# Designing a minibinder for a DUF1311 domain-containing protein

The target is a DUF1311 domain-containing protein from Rhodobacterales.

Target sequence: MKGLWAVLLLIVPMPAVAQEWDCTDFAALPQQGINACLAEEYARVDAELNAVYQSVLADAQGAMPDLIRTAQRAWIPFRDAACEAEAEFMRGAPAEAALRLSCLIRLTETRTDELGYLDHGE

Starting binder sequence: EEEEEEAEEEAEEIIEEFLEKVKENFGNEEKVFKALKEALAKFRKIVDKTKDSEEKEELEEQMEELVVIFLKLFLNQKKLKAEERSQ

The two are predicted to dock like this:
């Protein structure tokens, strides 16, 4: 028997993330689509936060880089805990993860704005 | 039966109030989310005093529907902001 590789190909998981949702047609989105669209938006705002954070660090002088790093390290666990508390309203329900993602997006956008106030060299 | 009807009427009032606040505050993410939190808190109180497991499950399903409405509005706002950035 020589077909062991054929069995391995059958085990390859179908790309569950390959479903492409039309996030502009939000009214038609099922829960899976809502989750995917929110995850996509969170990835975008998280990347934006990281870019602003690195820019602010690069421009900061004196004691500011350490102060900014310290604040960000404290903010991350705050974000996670705050969003877990909001998601608790829907604990165990299909919308729990999406509610958490909406919180993550909101807090990350706010944090990006806050860090922007520290960037005088724009 | 009568307790079930009272819970259903109370739930309908919460939903109506939420939808009205959404209309009044359309586009204001903070106020819409505040309205959602208030509605969910009121729903939780009804769920906690409801003994029948089937009625409790129905109430939790209605809570889910409110959250779905909020999430779809939330996504719509993010798409409008994305369009503004690209102009």
């Amino acid at each position: 028997m020589k077909g062991l590789w054929a069995v391995l190909l059958l085990i390859v998981p179908m790309p569950a993330v390959a479903q492409e949702w039309d996030c502009t047609d939000f009214a038609a989105l099922p829960q899976q689509g809502i989750n995917a669209c929110l995850a996509e938006e969170y990835a975008r705002v998280d990347a934006e936060l990281n870019a602003v954070y690195q820019s602010v660090l690069a421009d900061a002088q004196g004691a500011m880089p350490d102060l900014i790093r310290t604040a960000q390290r404290a903010w991350i666990p705050f974000r996670d805990a705050a969003c877990e508390a909001e998601a608790e309203f829907m604990r165990g329900a299909p919308a729990e993860a999406a509610l958490r993602l909406s919180c993550l997006i909101r807090l990350t956008e706010t944090r990006t704005d806050e860090l922007g106030y520290l960037d005088h060299g724009e | 039966e009568e307790e079930e009807e009272e819970a259903e009427e109370e739930a309908e009032e919460i939903i109506e109030e939420f939808l009205e606040k959404v209309k009044e505050n359309f586009g204001n993410e903070e106020k819409v989310f505040k309205a959602l939190k208030e509605a969910l808190a009121k729903f939780r109180k009804i769920v906690d005093k409801t003994k029948d497991s089937e009625e409790k499950e129905e109430l939790e399903e209605q809570m889910e529907e409110l959250v779905v409405i909020f999430l779809k509005l939330f996504l719509n706002q993010k798409k409008l902001k994305a369009e503004e950035r690209s102009q």

All structures and binding outcomes described here are computed predictions rather than measurements.

## Mutant 1

What does p.Phe33His, in binder helix 2, do?

Prediction: Predicted affinity rises, and this mutant becomes the parent sequence. Like phenylalanine, histidine lies against target Glu86 and Arg106, but it adds a hydrogen bond to Glu86. A polar ring probably suits this charged patch better.

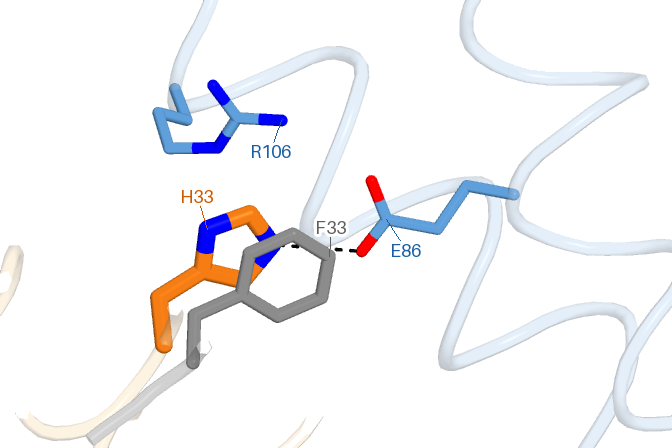
Binder p.Phe33His beside target Glu86 and Arg106, with the old side chain gray, the new one orange and target residues blue. The close-ups each come from a single predicted structure, whose polar contacts are dashed; the discussion ignores those that don't recur across predictions.

## Mutant 2

How does p.Ala82Arg, in binder helix 3, fare?

Prediction: It is superior by the score and joins His33 in the parent sequence. Alanine has no consistent partner, whereas the longer arginine forms a salt bridge with target Glu41 and rests against target Arg44. These gains apparently outweigh repulsion between the arginines.

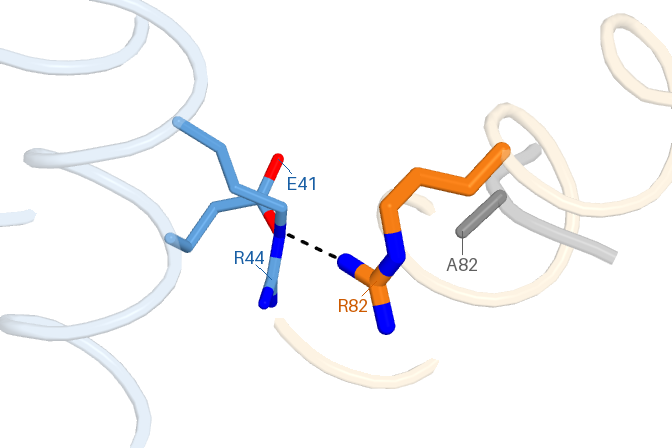
Binder p.Ala82Arg with target Glu41 and Arg44.

## Mutant 3

What follows from combining p.Leu75Phe, p.Lys81Tyr and p.Arg82Gln in helix 3?

Prediction: Predicted affinity falls sharply, so the parent sequence stays. Binder Phe75 keeps leucine's contacts with target Phe26 and Leu38 but trades Ile34 and Cys37 for Ser102 and Ile105, suggesting a shifted fit. Gln82 loses the salt bridge to target Glu41, and Tyr81 loses lysine's faint contact with target Glu109. No single mutation can be blamed.

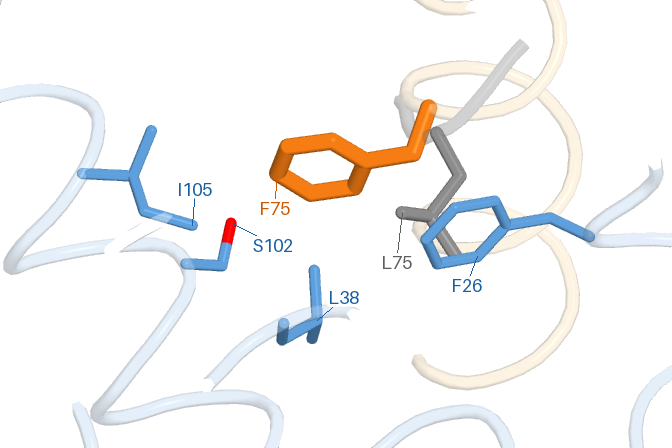
Binder p.Leu75Phe, with the old binder overlaid on the new pose, near target Phe26, Leu38, Ser102 and Ile105.

## Mutant 4

What is the effect of p.Asn76Gln in helix 3?

Prediction: Predicted affinity holds about level, and the mutation is not kept. Both amide side chains lean on target Phe26, so the extra length seems to add little.

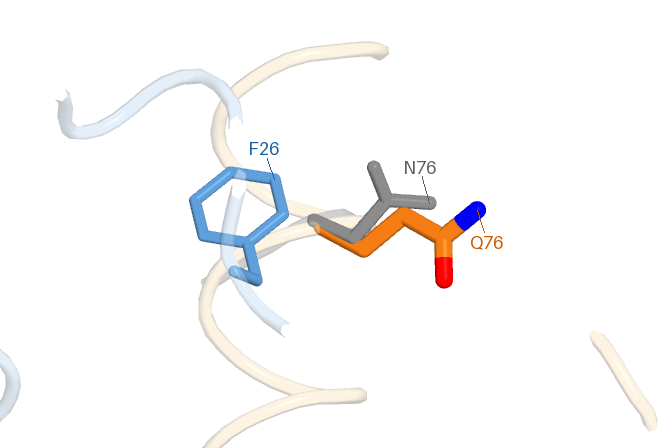
Binder p.Asn76Gln beside target Phe26.

## Mutant 5

How does p.Met63Leu, in helix 3, compare with the parent sequence?

Prediction: The two are comparable by the score, and methionine stays. Leucine still meets target Met90 but leaves Phe89, while binder Val67 parts from target Ala95. Either hydrophobic side chain appears adequate here.

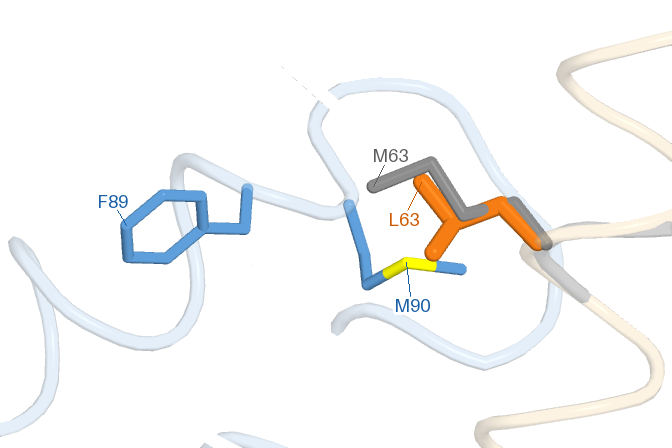
Binder p.Met63Leu with target Phe89 and Met90.

## Mutant 6

What happens with p.Glu64Leu, p.Leu71Phe and p.Lys79Phe, all in helix 3?

Prediction: This mutant is far inferior by the score and is dropped. In the parent sequence, Glu64 touches target Met90, Pro94 and Ala95 and hydrogen-bonds to the Ala95 backbone, which a leucine side chain cannot do. Leu71 meets target Ile34 and Ala98, and Lys79 meets target Thr24 and Phe26. The mutant cannot be placed reliably on the target, so its contacts offer no explanation.

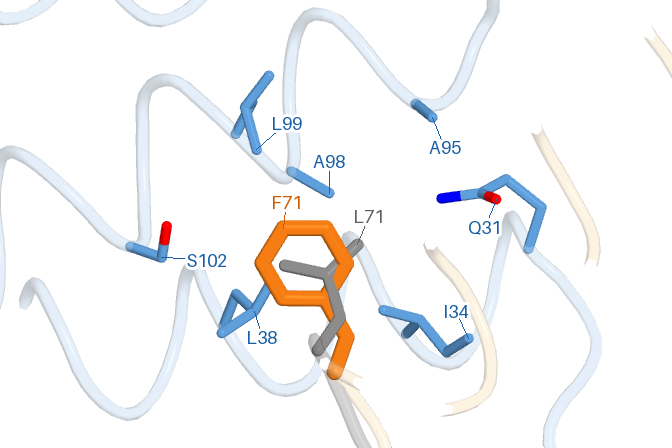
Binder p.Leu71Phe amid target Gln31, Ile34, Leu38, Ala95, Ala98, Leu99 and Ser102.

## Mutant 7

What does p.Ile69Thr do in helix 3?

Prediction: Predicted affinity is essentially unchanged, and the parent sequence stands. Neither isoleucine nor the smaller, polar threonine consistently reaches the target, which probably explains the tolerance.

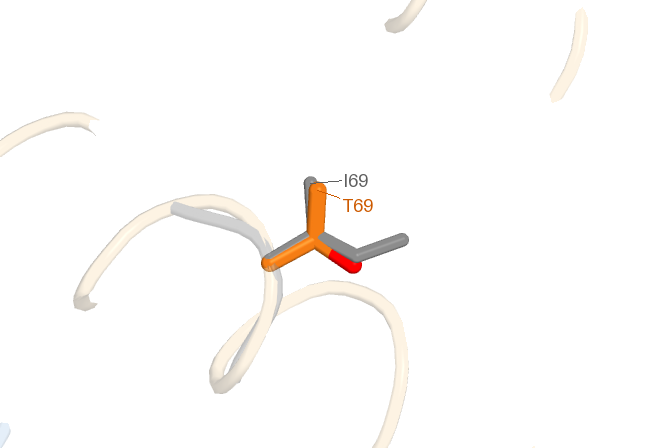
Binder p.Ile69Thr, with no target residue near enough to draw.

## Mutant 8

How does the design respond to p.Phe74Met in helix 3?

Prediction: Predicted affinity falls steeply, and phenylalanine stays. Its ring sits against Leu38, Ser102 and Ile105 on the target's helices, while flexible methionine keeps only Ser102. Binder Lys78 also stops resting on target Glu109. The site seems to need the ring's shape as well as its hydrophobicity.

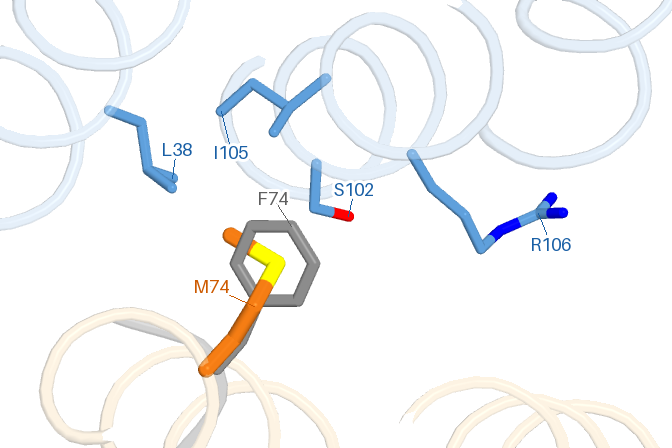
Binder p.Phe74Met with target Leu38, Ser102, Ile105 and Arg106.

## Mutant 9

What about p.Phe74Trp at the same position?

Prediction: By the score it is far inferior to the parent sequence, and it is discarded. Tryptophan retains target Ser102 and Ile105 but loses Leu38, and neighbouring binder Leu75 separates from target Cys37. Aromatic character alone appears insufficient, perhaps because the larger ring disturbs the fit.

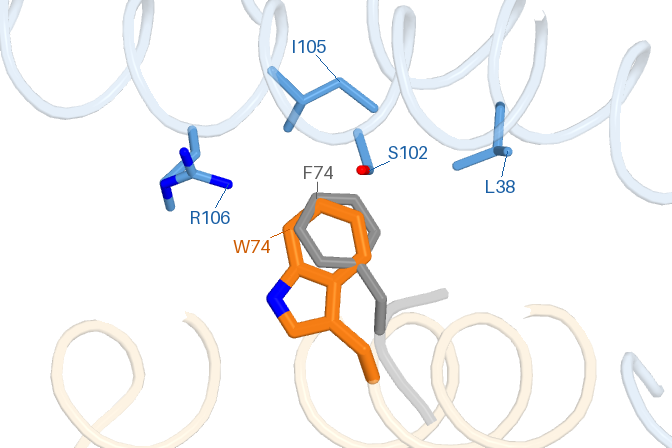
Binder p.Phe74Trp with target Leu38, Ser102, Ile105 and Arg106.

## Mutant 10

How do p.Glu29Asp and p.Arg44Tyr in helix 2 fare alongside p.Lys79Ile in helix 3?

Prediction: Predicted affinity falls, and none is kept. Binder Asp29 gains contact with target Arg106 but still places negative charge near Glu109. Binder Tyr44 preserves the hydrogen bond to target Phe89's backbone and also lies against that residue. Ile79 keeps target Thr24 but exchanges Phe26 for Cys23. Packing lost around target Met90 and Ala95 may contribute, though the mutations' effects cannot be separated.

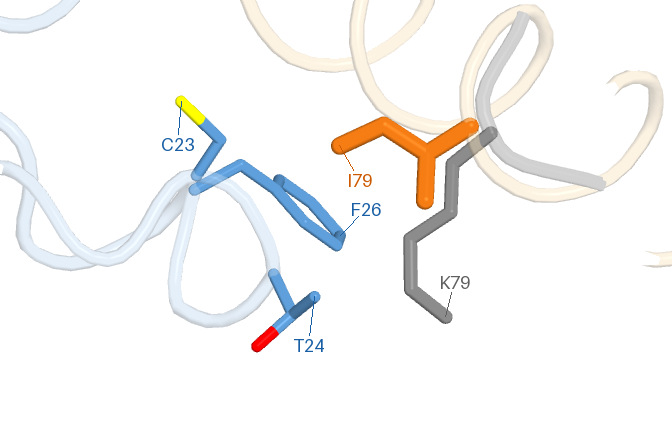
Binder p.Lys79Ile near target Cys23, Thr24 and Phe26.

## Mutant 11

What results from p.Phe74Leu in helix 3?

Prediction: The mutant is inferior by the score, so Phe74 remains. Leucine touches target Ser102 but misses Leu38 and Ile105. Methionine, tryptophan and leucine all lose target Leu38, suggesting that phenylalanine best spans this hydrophobic surface.

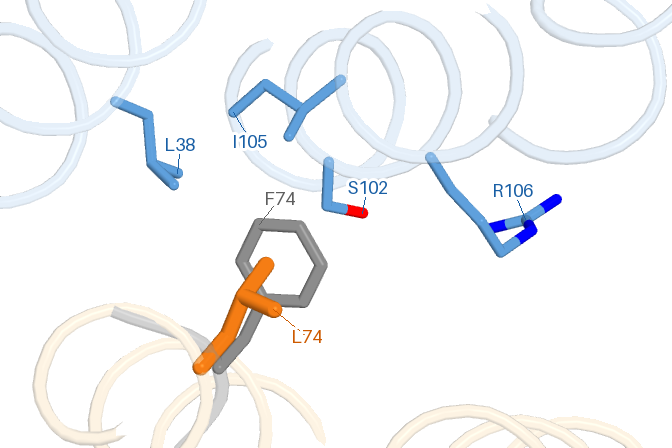
Binder p.Phe74Leu with target Leu38, Ser102, Ile105 and Arg106.

## Mutant 12

What do p.Glu64Lys, p.Leu71Phe and p.Lys79Arg do together in helix 3?

Prediction: Predicted affinity falls a long way, and the set is dropped. Binder Phe71 adds target Leu38, Leu99 and Ser102 to leucine's contacts. However, Lys64 gives up glutamate's packing and its hydrogen bond to target Ala95, Arg79 only grazes target Phe26, and binder Arg44 loses its bond to target Phe89. Broader hydrophobic contact apparently fails to compensate, although no mutation is tested alone.

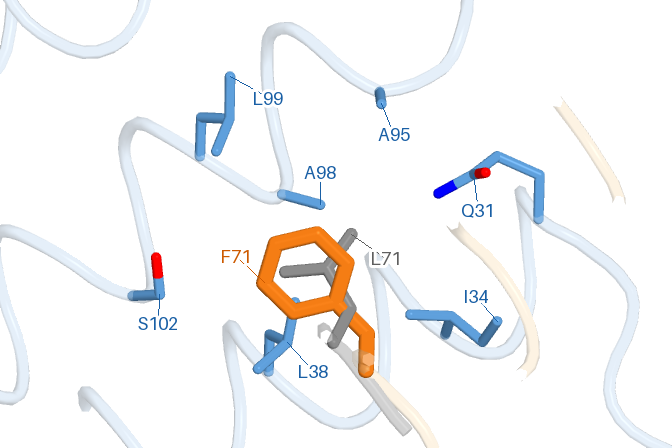
Binder p.Leu71Phe among target Gln31, Ile34, Leu38, Ala95, Ala98, Leu99 and Ser102.

## Mutant 13

How does p.Leu40His, in helix 2, turn out?

Prediction: It is far inferior by the score, and leucine stays. Histidine keeps contact with target Phe89 and adds Met90, but binder His33 lets go of target Arg106, and binder Arg44 loses its bond to the Phe89 backbone. A polar ring on this hydrophobic patch may displace helix 2.

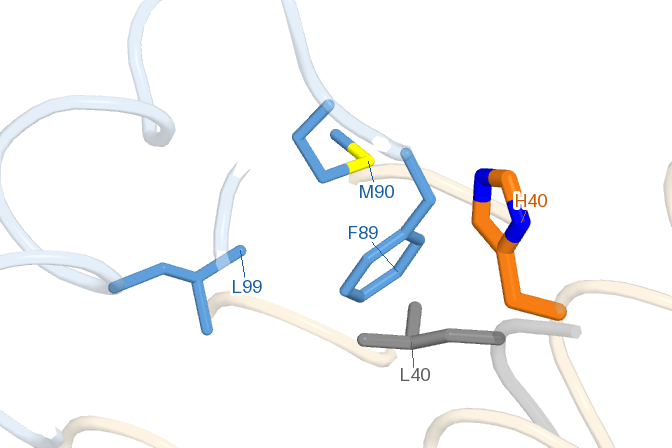
Binder p.Leu40His with target Phe89, Met90 and Leu99.

## Mutant 14

What is expected of p.Leu75Gln in helix 3?

Prediction: A large fall in predicted affinity leaves the parent sequence in place. Glutamine still touches target Phe26 and hydrogen-bonds to the backbones of Cys23 and Phe26, but abandons Ile34, Cys37 and Leu38. Binder His33 also loses target Arg106. The new bonds seem a poor exchange for leucine's hydrophobic packing.

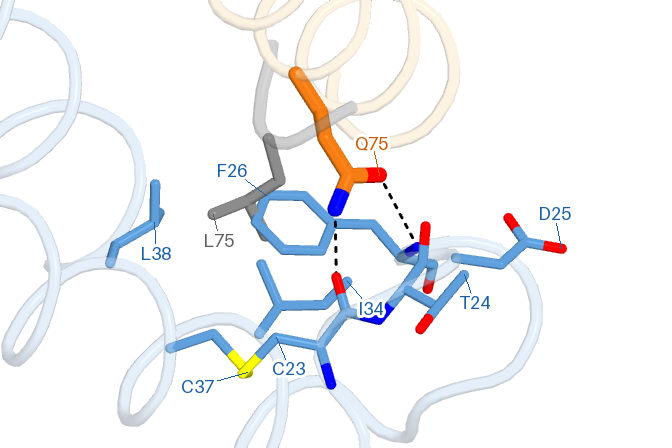
Binder p.Leu75Gln near target Cys23, Thr24, Asp25, Phe26, Ile34, Cys37 and Leu38.

## Mutant 15

What comes of p.Glu10Lys in helix 1 with p.Glu29Ile and p.Arg44Ser in helix 2?

Prediction: The mutant roughly ties with the parent sequence by the score and is not adopted. Binder position 10 has no regular partner before or after. Ile29 removes a negative charge near target Glu109, while Ser44 touches target Phe89 without arginine's hydrogen bond. These effects may cancel, or each may be small.

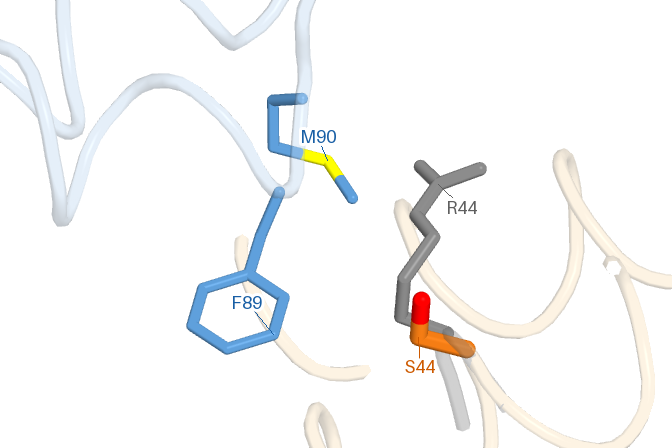
Binder p.Arg44Ser beside target Phe89 and Met90.

## Mutant 16

Where does p.Gln62Met, in helix 3, leave the design?

Prediction: Predicted affinity stays about the same, and glutamine is retained. Neither residue makes lasting contact with the target, so the added hydrophobicity presumably goes unused.

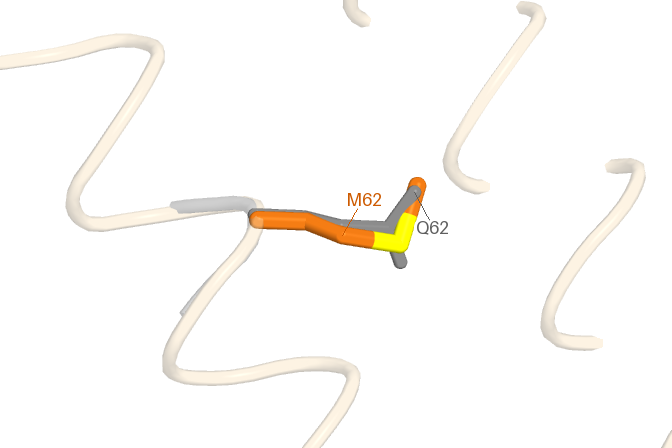
Binder p.Gln62Met, with no target residue close enough to show.

## Mutant 17

How do p.Glu64Asn, p.Asn76Gln and p.Glu84Ala perform together in helix 3?

Prediction: Predicted affinity rises, and all three enter the parent sequence. Asn64 no longer packs against target Ala95 but keeps the hydrogen bond to its backbone and the contacts with Met90 and Pro94. Binder Val67 gains target Leu99. Gln76, neutral on its own earlier, still touches target Phe26, and position 84 remains without a partner. A shorter side chain at 64 or less negative charge may help, but neither is isolated.

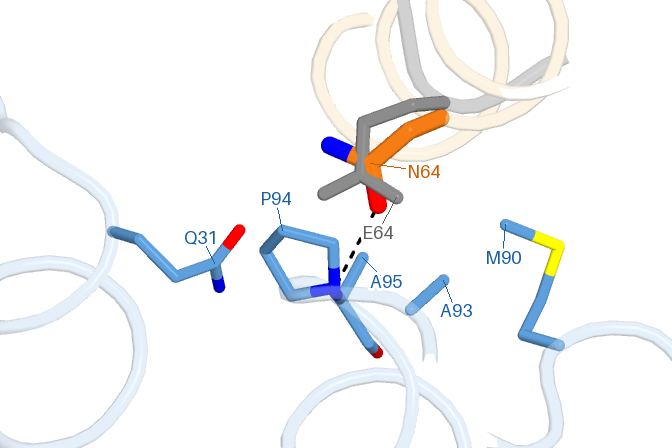
Binder p.Glu64Asn with target Gln31, Met90, Ala93, Pro94 and Ala95.

## The resulting design

Mutant 17 is the best overall, far superior to the start by the score, and its interface is confidently predicted. It carries p.Phe33His, p.Glu64Asn, p.Asn76Gln, p.Ala82Arg and p.Glu84Ala.

Final binder sequence: EEEEEEAEEEAEEIIEEFLEKVKENFGNEEKVHKALKEALAKFRKIVDKTKDSEEKEELEEQMNELVVIFLKLFLQQKKLKREARSQ

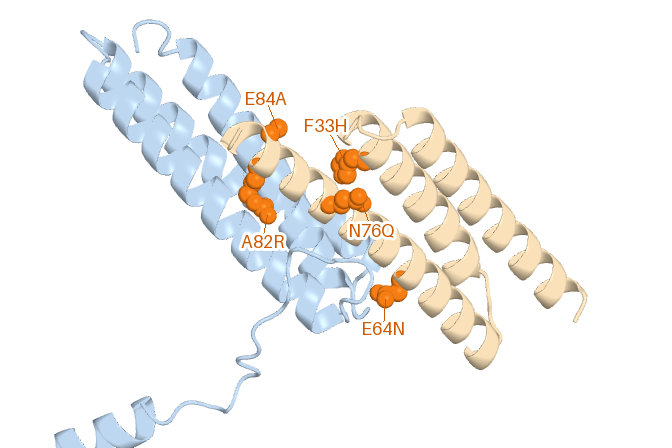
The whole final complex, with the target pale blue, the binder pale orange and side chains that differ from the start as orange spheres.

## What this target wants from a binder

The predictions favor a closely fitted hydrophobic centre on binder helix 3: Phe74 against target Leu38, Ser102 and Ile105, Leu75 against target Phe26, Ile34, Cys37 and Leu38, and Leu71 against target Ile34 and Ala98. On helix 2, they favor nonpolar Leu40 beside target Phe89.

Around that centre, they favor a hydrogen-bonding His33 at target Glu86 and Arg106, and a long, positive Arg82 reaching target Glu41. Binder position 64 appears to suit a side chain that bonds to target Ala95's backbone, as glutamate and asparagine do.

The predictions argue against methionine, leucine or tryptophan at binder position 74, glutamine at 75 and histidine at 40. Phenylalanine at 71 or 75 and leucine or lysine at 64 are suspect, though seen only in combinations. Overall, the models favor adding polar contacts at the edges while preserving the central hydrophobic fit.